# Substitutions in an antibody Fv against a bacterial anti-sigma factor antagonist

Target sequence: MGAILNTTAFVSDKVQTNGDISVIKVKGYLDATTSEELDSKIDEMLKAKHFNIIVDLHEVEYVSSMGWGVFLSKIRDVRMNDGDLKLARMQPDVYEVYRVLEFELFLKSYDTLAEAIAGFSRNGHAIS

Starting Fv, numbered sequentially along each chain: VH: EVQLQQSGVELVRAGSSVKMSCKASGYTFTSYDMNWVKQRPGQGLEWIGYNNPRNGYATYNEKFKGKTTLTVDKSSNTAYMQLRSLTSEDSAVYFCARNGEPIILDAMEYWGQGTTLTVSS VL: DIQMTQIPSSLSASLGDRVSISCRASQDVYQFLNWYQQKPDGTIKLLIYFANKLLSGVPSRFSGSGSGTDYSLTISNLEQEDIATYFCQQNLSFPYTFGGGTKLEIK

A model of the two together, with the target as the first chain:
Amino acid sequence: MGAILNTTAFVSDKVQTNGDISVIKVKGYLDATTSEELDSKIDEMLKAKHFNIIVDLHEVEYVSSMGWGVFLSKIRDVRMNDGDLKLARMQPDVYEVYRVLEFELFLKSYDTLAEAIAGFSRNGHAIS
Amino acid sequence: EVQLQQSGVELVRAGSSVKMSCKASGYTFTSYDMNWVKQRPGQGLEWIGYNNPRNGYATYNEKFKGKTTLTVDKSSNTAYMQLRSLTSEDSAVYFCARNGEPIILDAMEYWGQGTTLTVSS
Amino acid sequence: DIQMTQIPSSLSASLGDRVSISCRASQDVYQFLNWYQQKPDGTIKLLIYFANKLLSGVPSRFSGSGSGTDYSLTISNLEQEDIATYFCQQNLSFPYTFGGGTKLEIK
Repeated sequence: MGAILNTTAFVSDKVQTNGDISVIKVKGYLDATTSEELDSKIDEMLKAKHFNIIVDLHEVEYVSSMGWGVFLSKIRDVRMNDGDLKLARMQPDVYEVYRVLEFELFLKSYDTLAEAIAGFSRNGHAIS
Repeated sequence: EVQLQQSGVELVRAGSSVKMSCKASGYTFTSYDMNWVKQRPGQGLEWIGYNNPRNGYATYNEKFKGKTTLTVDKSSNTAYMQLRSLTSEDSAVYFCARNGEPIILDAMEYWGQGTTLTVSS
Repeated sequence: DIQMTQIPSSLSASLGDRVSISCRASQDVYQFLNWYQQKPDGTIKLLIYFANKLLSGVPSRFSGSGSGTDYSLTISNLEQEDIATYFCQQNLSFPYTFGGGTKLEIK
């Protein structure tokens, strides 16, 4: 069983950003096939000029090598367009991989969606 | 201990089909993907594809679509690879290889001993 | 497909030597690069994953390095048991692809 992808874009009234914030909610297993779907979804968002991306991993039980590869390969393009790709709400087992393999050197992660949204603040502070 | 025991040497005629096996033991069979890799004599390694034994779905290198069928039998903890319409280009050693734990990022940690296939005219 | 080019295709060295094997990818593989050892009897073992992480039980004389498109495997203090063919492999994207191999012989 693969992952289910749902995307919502919005303008936050809590932080100022350059463009909408898009949240991609992933559910299930980010295996090889669903990682390709996520890769395509992010490409669509970049073509549509959506550069403020949160990937919500709250319901993700597993991330394959290809899944991590999507995040690592896309972050460069996103940041070159003055955006960011942020991870949110990783389950403990997924977070262990993230921390032990030092993915925090490349990818920002947050415990809550609110914190991830606040991470787009111009001066690093949330407008609350 | 994790072990992958592959079926024995195959000598078959061109044009026929062959089905080889990879019997797994020492772990929960449905928890890890099983890869298949081809090595022709004196040549490098080619990834054929993998099965996800949880759902039985297979993913193939496009070069091997139509040539191969990858299946699993959960009740016997065995992965199978069938090759059809055999030619001399199919003569090779074929390995099964299991992914390691998620922390090693799907690297192929455990390998079978290989099955040698010789296709004769 | 991501092509993996290994250099050299073969090499001969003396016991105790330090050797390096180069692996170049046709595009950035973001350290999703593994190294395998195939002994003369045909058995294959994983040595290194994620470019530079040594698998448990592999001797510390093996090390990996690199980023982007350029990676290497280094073997220090060569021992007789290191006679093997070494393969790099990317697992960033399908199809997974291997380098052509490097056959190591000891004089």

All structures here, and all gains and losses in binding, are computed rather than measured.

## Round 1: heavy-chain Pro102→Thr

Heavy-chain Pro102, in CDR-H3, rests against Tyr62 in a target loop. For Pro102→Thr, the model expects binding to fall sharply, so the starting design remains the template. No reliable complex emerges. Proline restrains the backbone, and threonine may leave CDR-H3 too flexible.

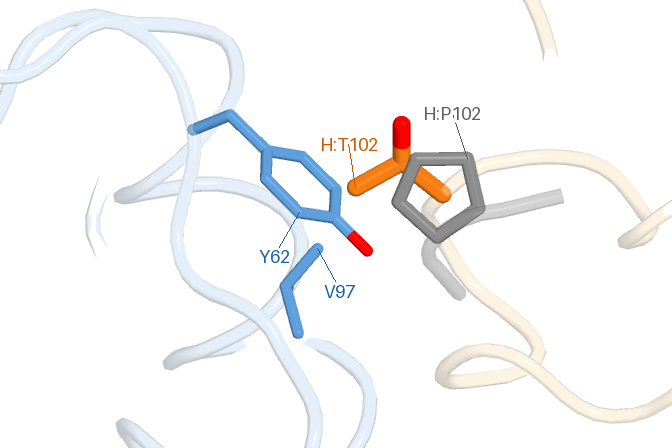
Heavy-chain Pro102→Thr beside target Tyr62 and Val97, with the old side chain gray, the new one orange and target residues blue. The close-ups each come from a single predicted structure, whose polar contacts are dashed; the discussion ignores those that don't recur across predictions.

## Round 2: light-chain Asn91→Ser

Light-chain Asn91, in CDR-L3, hydrogen-bonds through its backbone to target Ser65. With Asn91→Ser, the modelled binder appears to bind much less tightly, and its placement is uncertain. Serine has the same backbone atoms, so the asparagine side chain may help position them.

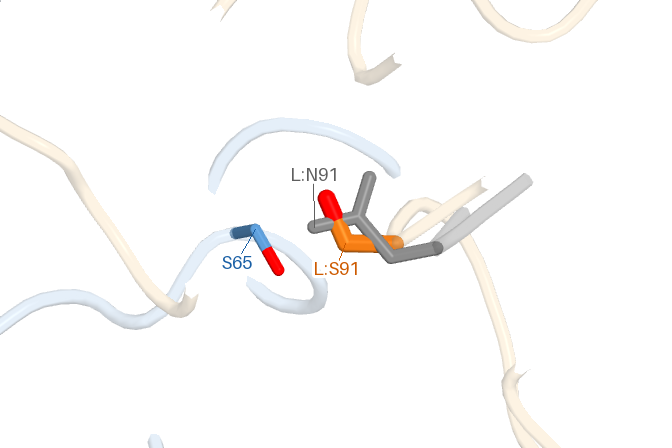
Light-chain Asn91→Ser beside target Ser65.

## Round 3: light-chain Tyr49→Arg

Light-chain Tyr49, a framework residue, only grazes target Leu101. If the template is edited by Tyr49→Arg, it is predicted to bind far less strongly. The model cannot dock it convincingly. So faint a contact hardly explains this, though the ring may support neighboring binder loops.

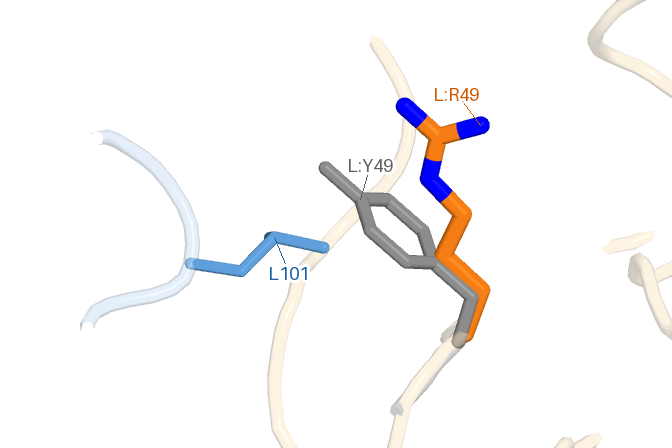
Light-chain Tyr49→Arg, laid onto the template's pose, near target Leu101.

## Round 4: light-chain Phe94→Tyr

Light-chain Phe94, in CDR-L3, lies against the target's helical Ala32 and Met66. If the binder takes on Phe94→Tyr, its predicted engagement is severely impaired. No dependable pose is found. The added hydroxyl may lack room or a polar partner on this greasy patch.

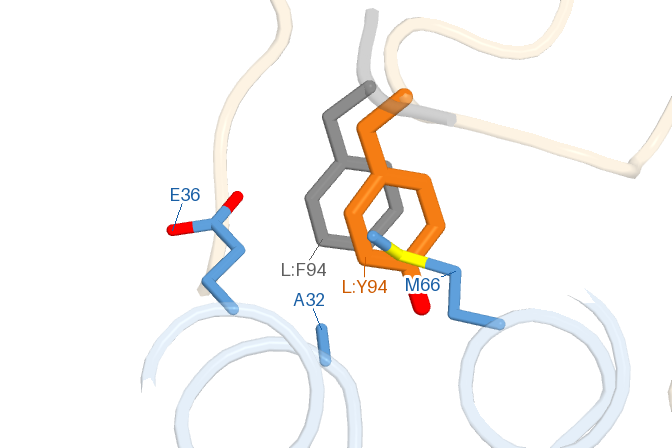
Light-chain Phe94→Tyr with target Ala32, Glu36 and Met66.

## Round 5: light-chain Phe32→Arg

Light-chain Phe32, in CDR-L1, covers Ser65, Trp68, Gly69 and Leu72 along a target helix. For Phe32→Arg, the model expects binding to drop steeply and settles on no clear complex. Arginine probably buries a charge where a flat, nonpolar ring fits well.

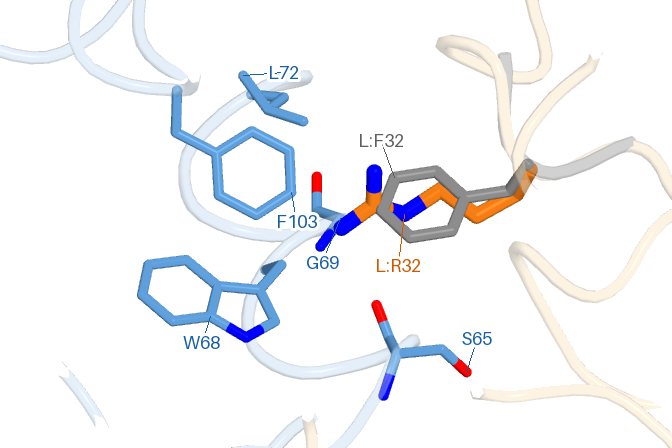
Light-chain Phe32→Arg, laid onto the template's pose, with target Ser65, Trp68, Gly69, Leu72 and Phe103.

## Round 6: heavy-chain Pro102→Val

The template still holds heavy-chain Pro102 against target Tyr62. With Pro102→Val, predicted binding is much weaker, and the pose is unreliable. Valine is nonpolar and close to proline in size, so hydrophobicity alone seems insufficient here.

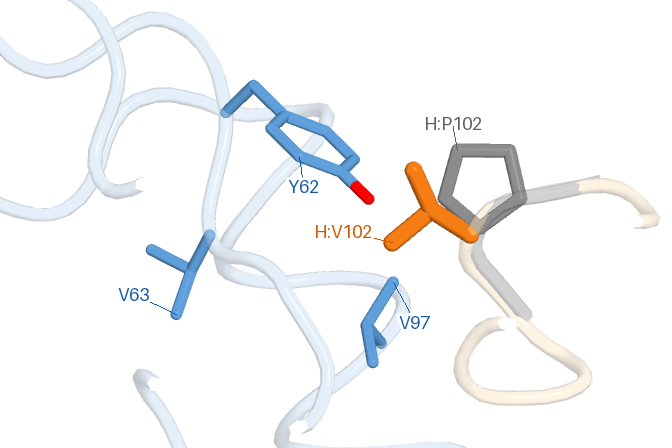
Heavy-chain Pro102→Val, laid onto the template's pose, with target Tyr62, Val63 and Val97.

## Round 7: heavy-chain Asn55→Asp + light-chain Tyr49→Gln + light-chain Ser93→Arg

Each old residue merely brushes the target: heavy-chain Asn55 (CDR-H2) at Met1, light-chain Tyr49 at Leu101, and light-chain Ser93 (CDR-L3) at Met66. Edited this way, the binder is expected to bind far less strongly. The model cannot place it with assurance. New charges or the lost ring could be responsible, but their effects cannot be separated.

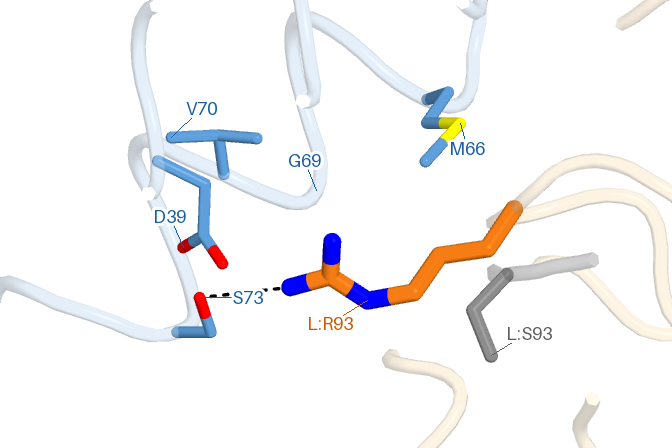
Light-chain Ser93→Arg with target Asp39, Met66, Gly69, Val70 and Ser73.

## Round 8: heavy-chain Ile103→Tyr

Heavy-chain Ile103, in CDR-H3, nestles against target Val97 and Val100. If the binder takes on Ile103→Tyr, its computed engagement suffers greatly. No trustworthy arrangement results. A long ring with a polar tip probably fits these valines worse than a compact aliphatic group does.

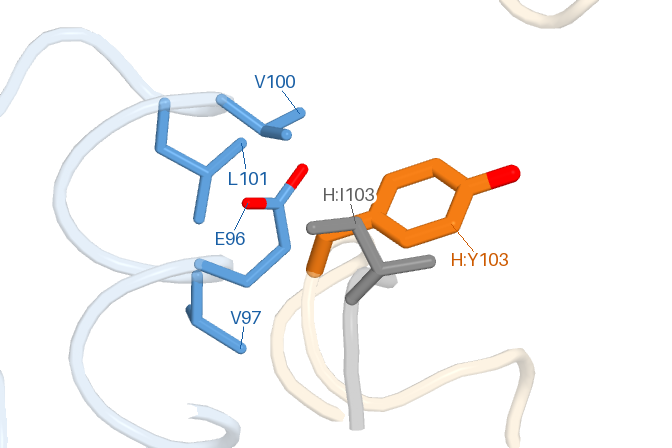
Heavy-chain Ile103→Tyr with target Glu96, Val97, Val100 and Leu101.

## Round 9: heavy-chain Asp106→Asn + light-chain Asp28→Gly + light-chain Tyr96→Val

Heavy-chain Asp106, in CDR-H3, hydrogen-bonds to target Tyr62 and to both the side chain and backbone of target Ser65. Light-chain Asp28, in CDR-L1, forms a salt bridge with target Arg76, while light-chain Tyr96, in CDR-L3, skims target Ser65. For these substitutions together, the model expects binding to rise, and the variant becomes the template.

Heavy-chain Asn106 keeps the bonds to target Tyr62 and the Ser65 backbone. The salt bridge disappears, light-chain Val96 lightly touches target Met66, and heavy-chain Leu105 now meets target Ser65. The smaller valine might let the loops settle better, but this round credits no single substitution.

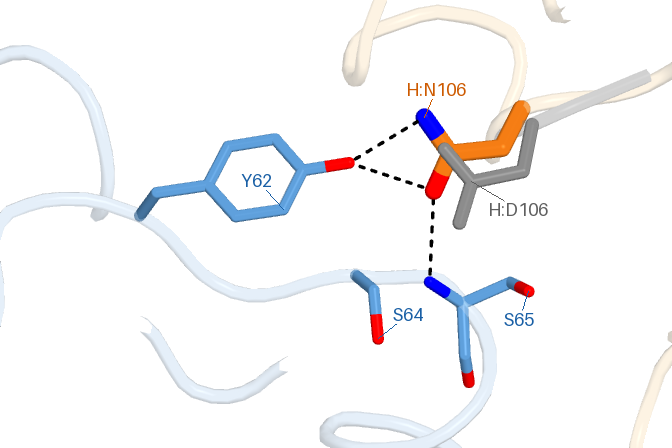
Heavy-chain Asp106→Asn with target Tyr62, Ser64 and Ser65.

## Round 10: light-chain Phe50→Trp

Light-chain Phe50, in CDR-L2, leans on the target's helical Phe103. With Phe50→Trp, the modelled binder appears to bind far less tightly. Its docking is doubtful, perhaps because the larger indole crowds this site.

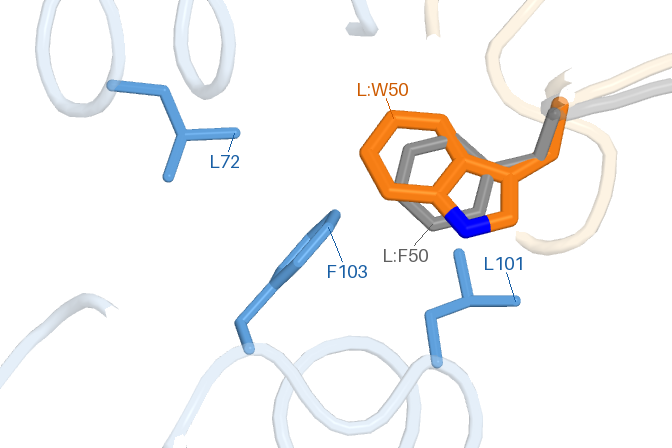
Light-chain Phe50→Trp with target Leu72, Leu101 and Phe103.

## Round 11: light-chain Phe50→Ile

The same contact, light-chain Phe50 on target Phe103, is now edited by Phe50→Ile. The binder is predicted to bind much less strongly, with no credible pose. Since a larger ring and a branched aliphatic group both fare poorly, the site seems to favor phenylalanine's particular size and flatness.

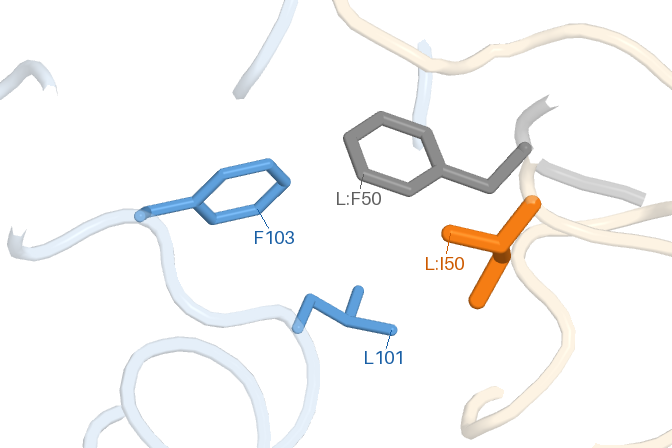
Light-chain Phe50→Ile with target Leu101 and Phe103.

## Round 12: heavy-chain Leu105→Ile + light-chain Tyr49→Pro + light-chain Leu92→Arg

Heavy-chain Leu105, in CDR-H3, contacts target Ser65, Leu101 and Phe103. Light-chain Tyr49 grazes target Leu101, and light-chain Leu92, in CDR-L3, sits over target Gly69. If the binder takes on all three, its engagement is expected to be badly impaired. No well-defined complex forms in the model. Altered branching, a framework proline and a charge against the target helix are all plausible causes.

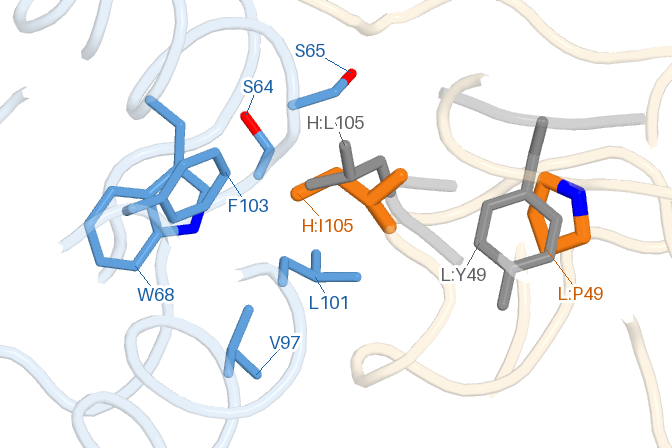
Heavy-chain Leu105→Ile + light-chain Tyr49→Pro with target Ser65, Trp68, Val97, Leu101 and Phe103.

## Round 13: light-chain Gly28→Asp

Light-chain Gly28 makes no lasting target contact, and this substitution restores the starting residue. For Gly28→Asp, the model expects binding to hold about level, so the template keeps glycine. The salt bridge to target Arg76 returns, and light-chain Tyr30 also meets that arginine. Ion pairs at an interface's edge often gain little over contact with water, which may apply here.

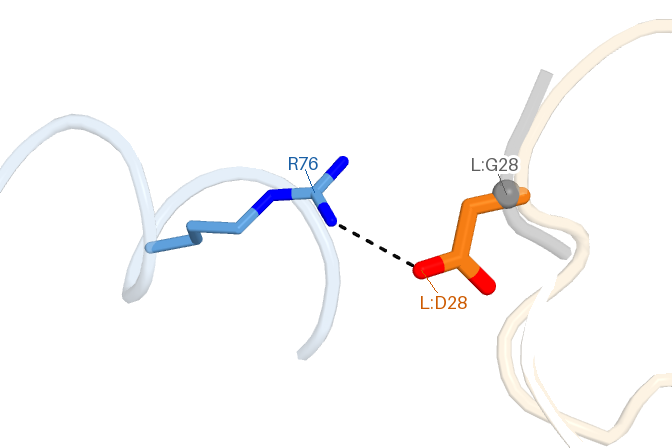
Light-chain Gly28→Asp beside target Arg76.

## Round 14: light-chain Tyr30→Leu

Light-chain Tyr30, in CDR-L1, lies on the target's helical Leu72 and Ser73. With Tyr30→Leu, the modelled binder appears to bind more tightly, and leucine enters the template. It touches the same target residues, while light-chain Phe32 loses target Gly69 and light-chain Phe94 loses target Ala32. These contacts do not explain the gain, though a smaller aliphatic group may suit target Leu72 better.

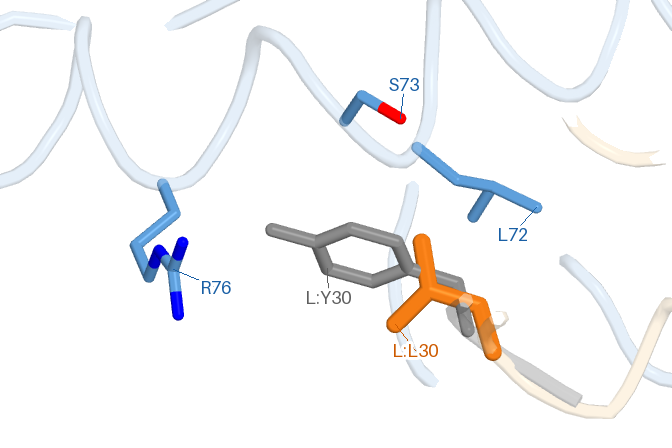
Light-chain Tyr30→Leu with target Leu72, Ser73 and Arg76.

## Round 15: heavy-chain Pro102→Phe

Heavy-chain Pro102 still abuts target Tyr62. If the template is edited by Pro102→Phe, it is predicted to bind far less strongly. The model finds no convincing fit, despite the chance of aromatic stacking. Polar, aliphatic and aromatic replacements all lose, suggesting that proline's hold on the loop's shape is what matters.

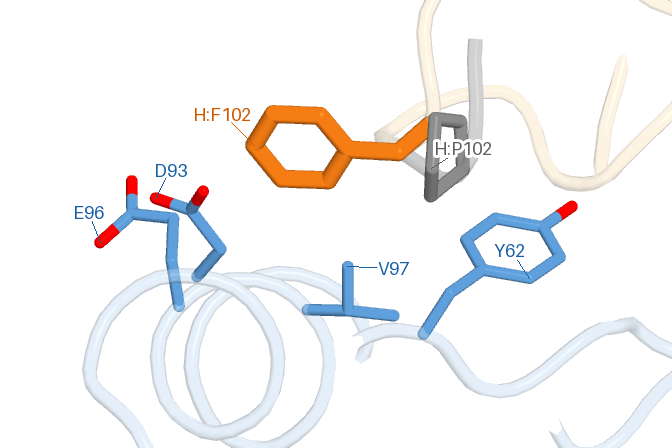
Heavy-chain Pro102→Phe with target Tyr62, Asp93, Glu96 and Val97.

## Round 16: heavy-chain Asn106→Asp

Heavy-chain Asn106 hydrogen-bonds to target Tyr62 and the Ser65 backbone, and touches target Ser64. If the binder takes on Asn106→Asp, its predicted engagement is enhanced, and this reversion joins the template.

Aspartate keeps those hydrogen bonds and presses on target Tyr62 in place of Ser64. Light-chain Phe32 regains target Gly69, and light-chain Phe94 reaches target Glu36. A carboxylate may accept the bonds more strongly, particularly at the start of a helix, where backbone NH groups are free. Together with round 13, this points to light-chain Tyr96→Val as the likeliest source of round 9's gain, although it is never tested alone.

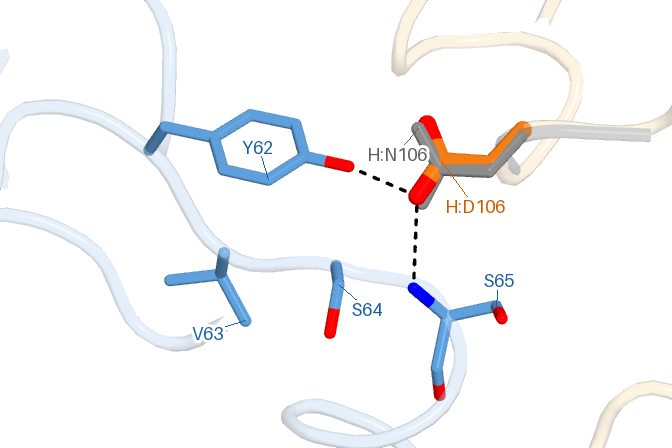
Heavy-chain Asn106→Asp with target Tyr62, Val63, Ser64 and Ser65.

## The final design

The best design carries light-chain Asp28→Gly + Tyr30→Leu + Tyr96→Val, with the heavy chain back at its starting sequence. It is predicted to bind far better than the start, through a confidently modelled interface.

Final sequence: VH: EVQLQQSGVELVRAGSSVKMSCKASGYTFTSYDMNWVKQRPGQGLEWIGYNNPRNGYATYNEKFKGKTTLTVDKSSNTAYMQLRSLTSEDSAVYFCARNGEPIILDAMEYWGQGTTLTVSS VL: DIQMTQIPSSLSASLGDRVSISCRASQGVLQFLNWYQQKPDGTIKLLIYFANKLLSGVPSRFSGSGSGTDYSLTISNLEQEDIATYFCQQNLSFPVTFGGGTKLEIK

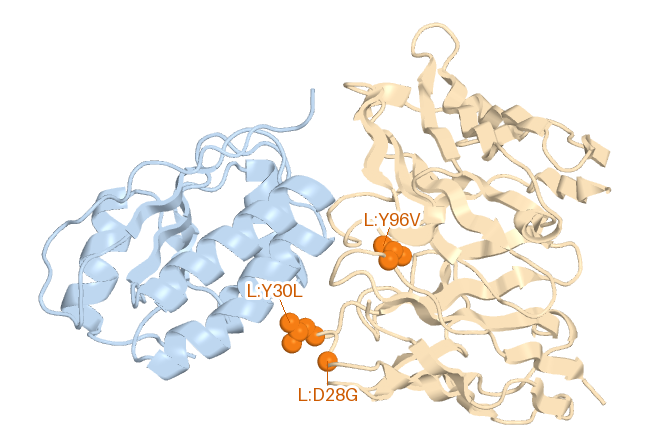
The whole final complex, with the target pale blue, the binder pale orange and side chains that differ from the start as orange spheres.

## What this target wants

The predictions favor closely fitted nonpolar side chains around a polar anchor. That anchor is heavy-chain Asp106, bonded to target Tyr62 and the Ser65 backbone, with light-chain Asn91 also engaging target Ser65. In CDR-H3, the model favors rigid Pro102 against target Tyr62 and aliphatic Ile103 against target Val97. Heavy-chain Leu105, never changed alone, spans target Trp68, Leu101 and Phe103.

On the light chain, phenylalanine is preferred at position 32 for the target helix from Ser65 to Leu72, at 50 for target Phe103, and at 94 for target Met66. Leucine suits position 30, valine probably suits 96, and the salt bridge from 28 appears dispensable.

The predictions argue against placing charge on the nonpolar helix face, enlarging snug side chains even by a hydroxyl, or replacing heavy-chain Pro102. They also favor keeping light-chain Tyr49: despite its faint target contact, every variant lacking it scores far worse in the model.